User: Which surface of this Burkholderia phage tail assembly chaperone does my minibinder cover?

Target: MNRFEWTHDLMVRTLETMYPGKKHGPDFIVGVPVGQTGKQAGNPLIMQWKGADPEPKYADVYGAFKAQERSIREADARSLRDDILRNTDQFAHAPPDAPDAVRAKAEAWIAYREALRTLPEQPGFPFDIDWPLSPA

Starting binder: SSIEFVYPIVFDEDGKELETEIENKEDDTRFRMVIQKDGDKYIVRVYVFNAEKNEFELVKEQEF

Predicted complex (target, then binder):
């Protein structure tokens, strides 16, 4: 049973659309309840709000998210996908004369990264995303 | 996007009240967060340290 409807990052992205030019950290802080294993356990909330603009109500931020939900979920998913691709680029290589096990692992990383590149082609994207399993 | 850090508020599934303290890395604002079980719900309370009074002040409550 989920105790939340959206994530820390979705709320941050929503706030950025409501207030162009505001940044998470300098202008506001979003927090999210997590369990002792690090899994999300509750809805995000604004922990700190700076500057002259009045702090938006939670319901207004969530409403803005729902009104833009596809766009915001897509940006979030693409950003995460891009981060994973950047952080795994070094694994997708092996010399042609490497041992068979080393070459097979590099091929598994290449396939994983290709599945990541084609995420937006999934029928459920960006609401239902089947994230590929990493070879690690 | 400006998402550099996720700010966790640690939650105990058995309902034990937990306190988490975090600082905003941009201005060193001190937060103290307490999650309390209230029946089948949980309430998160966020406090901010007021250096002039030398005390934490409640600034936010939210159920989940």
């Amino acid at each position: 049973m989920n105790r939340f409807e959206w994530t820390h990052d979705l709320m941050v992205r929503t706030l950025e659309t409501m207030y162009p030019g505001k940044k998470h950290g300098p202008d506001f802080i979003v927090g999210v309840p997590v369990g002792q294993t690090g899994k999300q356990a509750g809805n995000p909330l604004i922990m700190q709000w700076k500057g002259a603009d009045p702090e938006p109500k939670y319901a207004d931020v969530y409403g803005a998210f729902k009104a833009q939900e596809r766009s915001i979920r897509e940006a979030d998913a693409r950003s995460l996908r891009d981060d994973i691709l950047r952080n795994t680029d070094q694994f997708a290589h092996a010399p042609p004369d490497a041992p068979d096990a080393v070459r097979a692992k590099a091929e598994a990383w290449i396939a994983y990264r290709e599945a990541l590149r084609t995420l937006p082609e999934q029928p459920g994207f960006p609401f239902d995303i089947d994230w590929p399993l990493s070879p690690a | 996007s400006s998402i550099e850090f996720v700010y966790p508020i640690v939650f105990d599934e058995d309902g034990k009240e937990l306190e988490t303290e975090i600082e905003n890395k941009e201005d060193d604002t001190r937060f103290r967060m307490v999650i309390q079980k209230d029946g089948d719900k949980y309430i998160v309370r966020v406090y901010v340290f007021n250096a002039e009074k030398n005390e934490f002040e409640l600034v936010k409550e939210q159920e989940f």

Advisor: It pairs with the target strand at Val32 and Val34, covers the hydrophobic Ile29, Pro33, Leu45 and Met47, and reaches the helix bearing His8 to Glu16. All structures and outcomes here are computer predictions, not measurements.

User: Binder Phe5 grazes target His8 and His24; binder Glu26 rests on target Gly25 and Pro26. Should I expect F5Y with E26Y to change binding?

Advisor: Yes, predicted binding improves, making this the baseline. Both tyrosines keep the old contacts, and binder Ile35 gains target Pro33. Neither mutation can be credited alone.

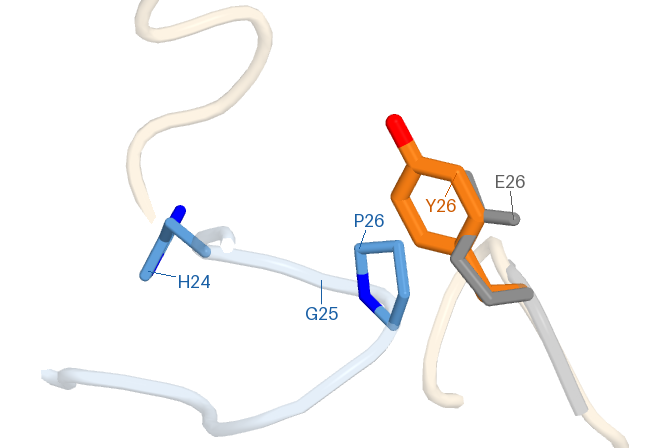
E26Y by target His24, Gly25 and Pro26, with the old side chain gray, the new orange and target residues blue. These views use one predicted model apiece and draw its polar contacts as dashes; the text goes by what most predictions agree on, which may be fewer bonds.

User: Binder Ser2 now lacks steady contacts, Tyr7 touches target His24 and Ile29, and Ile9 touches target Gly31 and Val32. Predict how S2Y, Y7F and I9L shift affinity.

Advisor: Sharply upward, by prediction; this becomes the baseline. The pose shifts: Tyr2 lies along the target helix, Phe7 covers target Gly31 to Pro33 and Leu45, and Leu9 meets target Pro33. Binder Tyr5 takes Tyr7's former site, suggesting the strand slides into a better-fitting register.

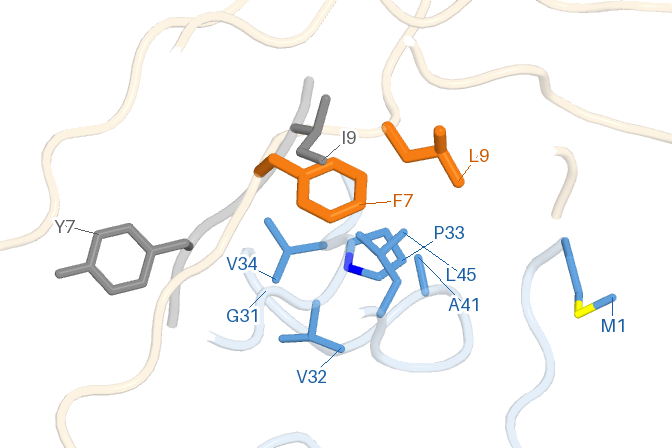
Y7F and I9L by target Gly31 to Val34 and Leu45.

User: Binder Asp12 has no steady partner. Does D12K undermine the baseline?

Advisor: Yes, predicted binding falls. Lysine finds no partner either, so contacts don't explain it.

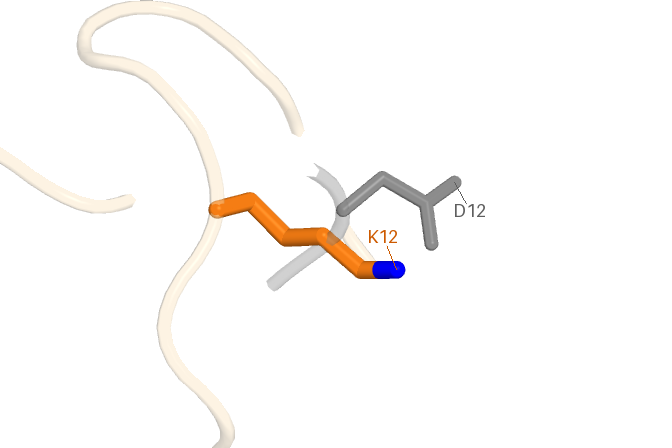
D12K, with no target residue close enough to draw.

User: Binder Phe7 covers the target strand, Ile22 touches target Met47, and Asp27 salt-bridges target Lys50. Do F7S, I22V and D27P cost any predicted binding?

Advisor: Yes, a great deal, and no reliable complex emerges. Losing the ring and the salt bridge could both contribute.

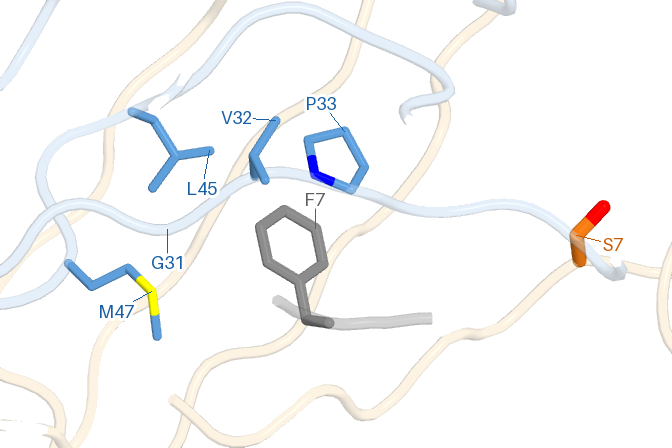
F7S by target Pro33, Leu45 and Met47.

User: Binder Tyr2 contacts the target helix, Phe7 the strand, and Thr29 grazes target Gln48. Should I expect Y2L, F7L and T29V to leave binding intact?

Advisor: No, predicted binding is far worse, with no dependable placement. Leucines may not fill the space of the rings, though this step isolates neither.

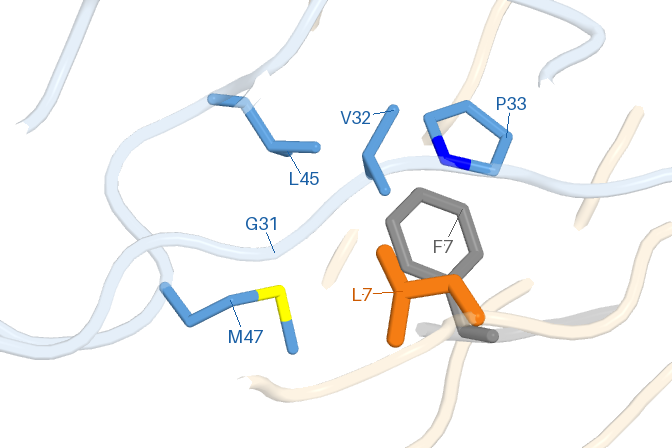
F7L by target Pro33, Leu45 and Met47.

User: Binder Val6 rests against target Val34. Which way does V6L move predicted affinity?

Advisor: Downward; affinity likely drops. Leucine keeps that contact, but binder Glu4 loses target Val32. Compact, beta-branched valine may suit this strand better.

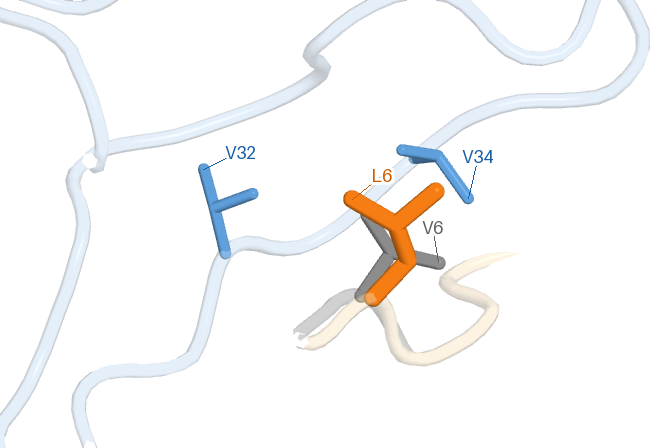
V6L by target Val32 and Val34.

User: Binder Tyr5 touches target His24 and Ile29, and its backbone bonds to target His8 and Val32. Does Y5F undermine that?

Advisor: Yes, predicted binding falls steeply. Phe5 keeps only target His24. The hydroxyl may seat the ring so that the backbone can pair.

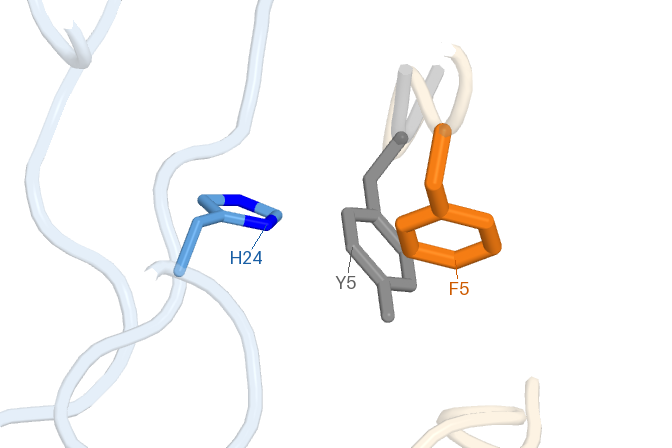
Y5F by target His24.

User: Binder Glu4 touches target His8 and Val32; Pro8 grazes target Val34. Is there a predicted cost to E4R with P8E?

Advisor: Yes, a large one. Arg4 salt-bridges target Asp9 and Glu8 reaches target Gln36, but position 4 loses target Val32, and binder Ile3 its backbone bond to target His8. The new contacts may pull the strand out of place.

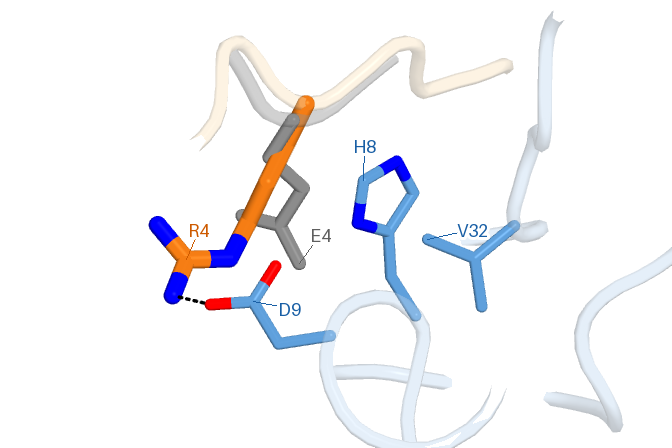
E4R by target His8, Asp9 and Val32.

User: Binder Phe31 sits on target Met47. Should I expect F31L to change binding?

Advisor: Yes, for the better in the prediction, and it joins the baseline. Leu31 touches target Ile29, Met47 and Gln48, while binder Tyr5 also reaches that methionine. The smaller side chain probably allows closer packing.

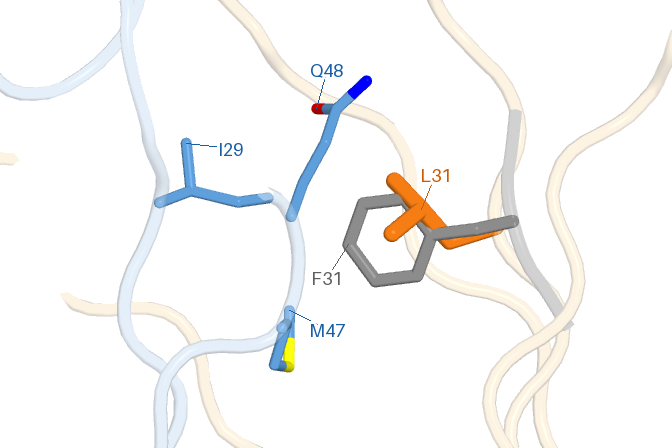
F31L by target Ile29, Met47 and Gln48.

User: Binder Tyr5 touches target His24, Ile29 and Met47, Pro8 grazes target Val34, and Phe64 meets target Pro33. Predict how Y5F, P8N and F64W shift affinity.

Advisor: Steeply downward, by prediction, with no trustworthy pose. Y5F, already harmful alone, is the likeliest cause.

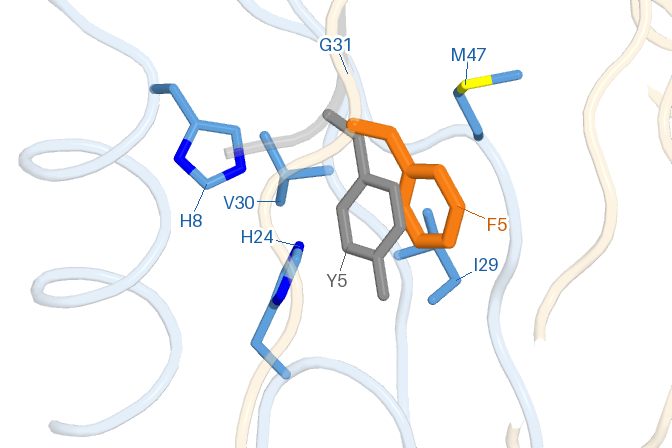
Y5F by target His8, His24, Ile29 and Met47.

User: Binder Glu4 touches target His8 and Val32, Tyr5 the target's His24 patch, and Leu9 target Pro33. Do E4D, Y5F and L9H undermine the baseline?

Advisor: Yes, predicted binding is far poorer and the placement uncertain. The missing hydroxyl may suffice, though the other mutations could contribute.

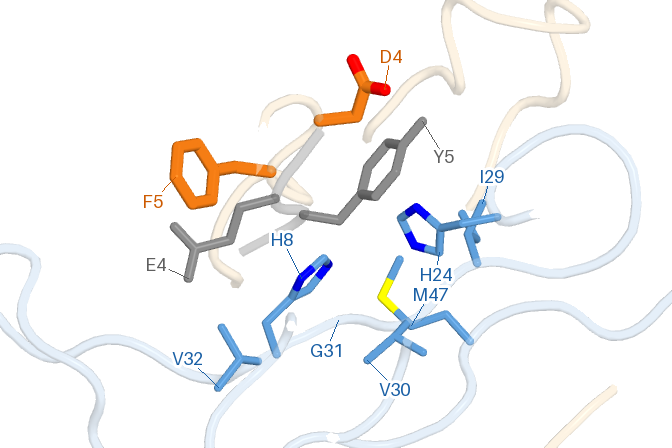
Y5F and E4D by target His8, His24, Ile29 and Val32.

User: Besides touching target Pro33, binder Leu9 pairs backbones with target Val34. Does L9Q alone cost anything?

Advisor: Yes, much predicted binding is lost, and no convincing complex forms. Polar glutamine probably suits the proline's nonpolar ring poorly.

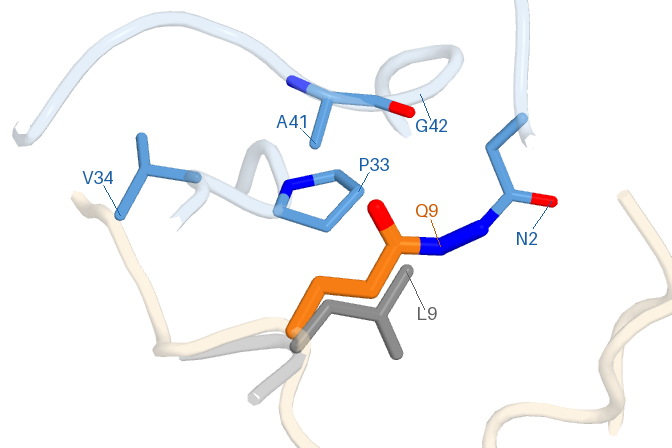
L9Q by target Pro33, Val34 and Ala41.

User: Binder Tyr2 lies on the target helix, Glu4 on target His8 and Val32, and Phe7 around target Pro33. Should I expect Y2D, E4T and F7Y to leave binding intact?

Advisor: No, it is predicted to be far worse. The pose shifts: Asp2 has no steady partner, Thr4 grazes target His24, and Tyr7 displaces binder Tyr5 from target His24 and Ile29. This resembles the starting register, which tyrosine at 7 may favor, although it never changes alone.

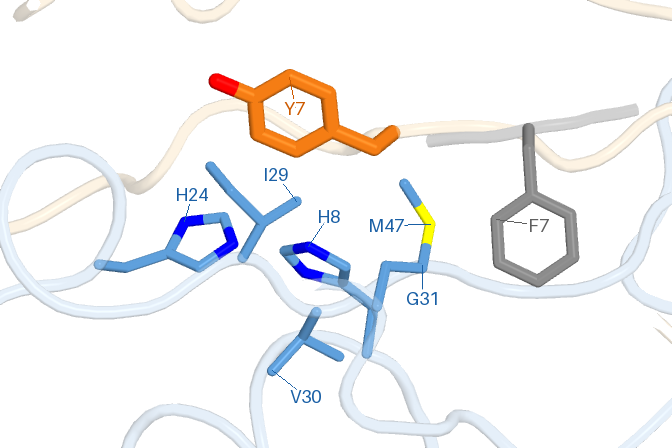
F7Y by target His8, His24 and Ile29.

User: Binder Ile22 touches target Met47. Which way does I22F move predicted affinity?

Advisor: Downward; affinity likely drops. Phe22 keeps the contact, but binder Leu31 loses target Ile29 and Met47, suggesting crowding.

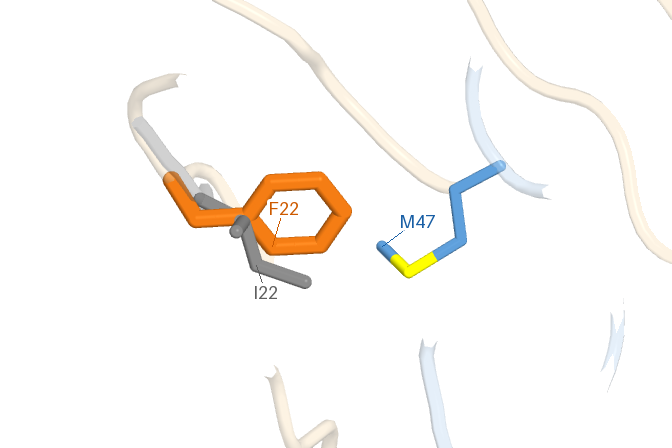
I22F by target Met47.

User: Binder Pro8 grazes target Val34; Leu31 touches target Ile29, Met47 and Gln48. Do P8K and L31F undermine the baseline?

Advisor: Yes, predicted binding drops sharply, leaving no reliable pose. Earlier baselines dock with Phe31, so losing proline's rigidity may add to the harm.

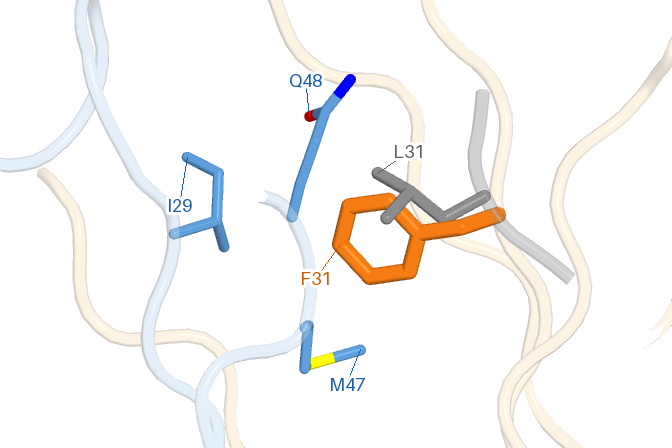
L31F by target Ile29, Met47 and Gln48.

User: Binder Met33 lies against target Met47. Does M33R cost anything?

Advisor: Yes, the predicted loss is large, with no settled placement. Arginine probably forces a charge into a hydrophobic cluster.

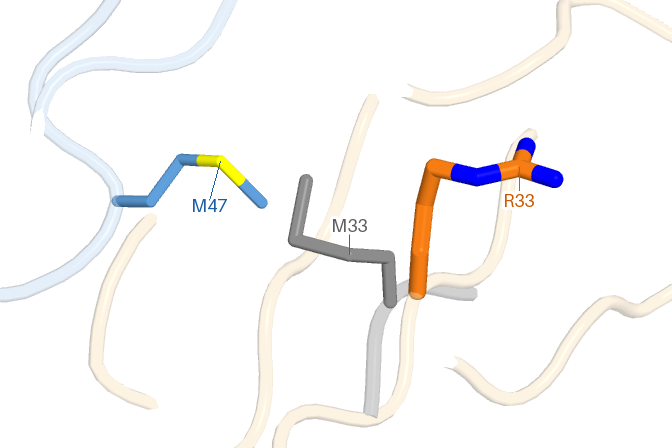
M33R by target Met47.

User: Binder Asp12 still has no steady partner. Should I expect D12K to change binding on this baseline?

Advisor: No, predicted binding is about the same, and the baseline stays. Lys12 remains unpartnered, while binder Phe64 gains target Asn43. The contacts don't clearly explain the difference from the earlier loss.

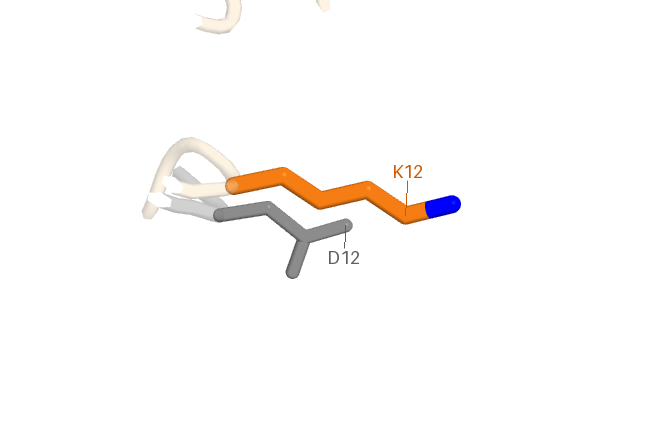
D12K, with no target residue within drawing range.

User: Binder Tyr2 touches target Asp9, Val12 and Arg13 and hydrogen-bonds to target Glu16; Val10 touches target Gly35 and Gln36. Predict how Y2L with V10P shifts affinity.

Advisor: Far downward, by prediction. Leu2 keeps only target Asp9 and Val12, and Pro10 has no lasting contact. Either loss could be responsible.

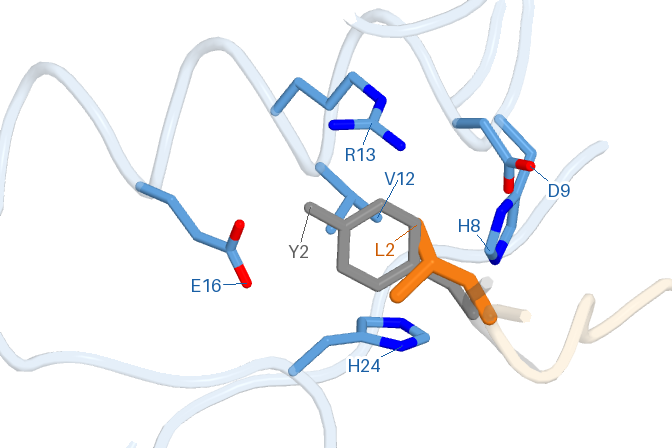
Y2L by target Asp9, Val12, Arg13 and Glu16.

User: Which design is best overall?

Advisor: The one carrying S2Y, F5Y, Y7F, I9L, E26Y and F31L. Its interface is confidently modelled, and its predicted binding is far better than the start's.

Final binder: SYIEYVFPLVFDEDGKELETEIENKYDDTRLRMVIQKDGDKYIVRVYVFNAEKNEFELVKEQEF

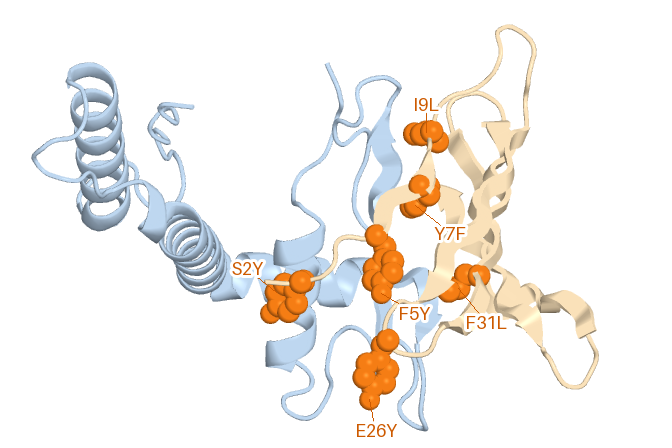
The final complex, target pale blue and binder pale orange, with side chains that differ from the start as orange spheres.

User: What does this target want from a binder?

Advisor: The predictions favor a strand paired with target Val32 and Val34. It carries tyrosine at 5 against target His24 and Ile29, compact valine at 6, and phenylalanine at 7 and leucine at 9 around target Pro33. They also favor tyrosine at 2 on the target helix, though the evidence for 2 and 7 comes only from combined mutations. Around target Met47, they prefer medium-sized hydrophobic side chains: binder Ile22, Leu31 and Met33.

On the binder, they disfavor losing the hydroxyl at 5, polar or charged residues at 9 and 33, and phenylalanine at 22 or 31. Less certainly, they argue against replacing its Glu4 or Pro8.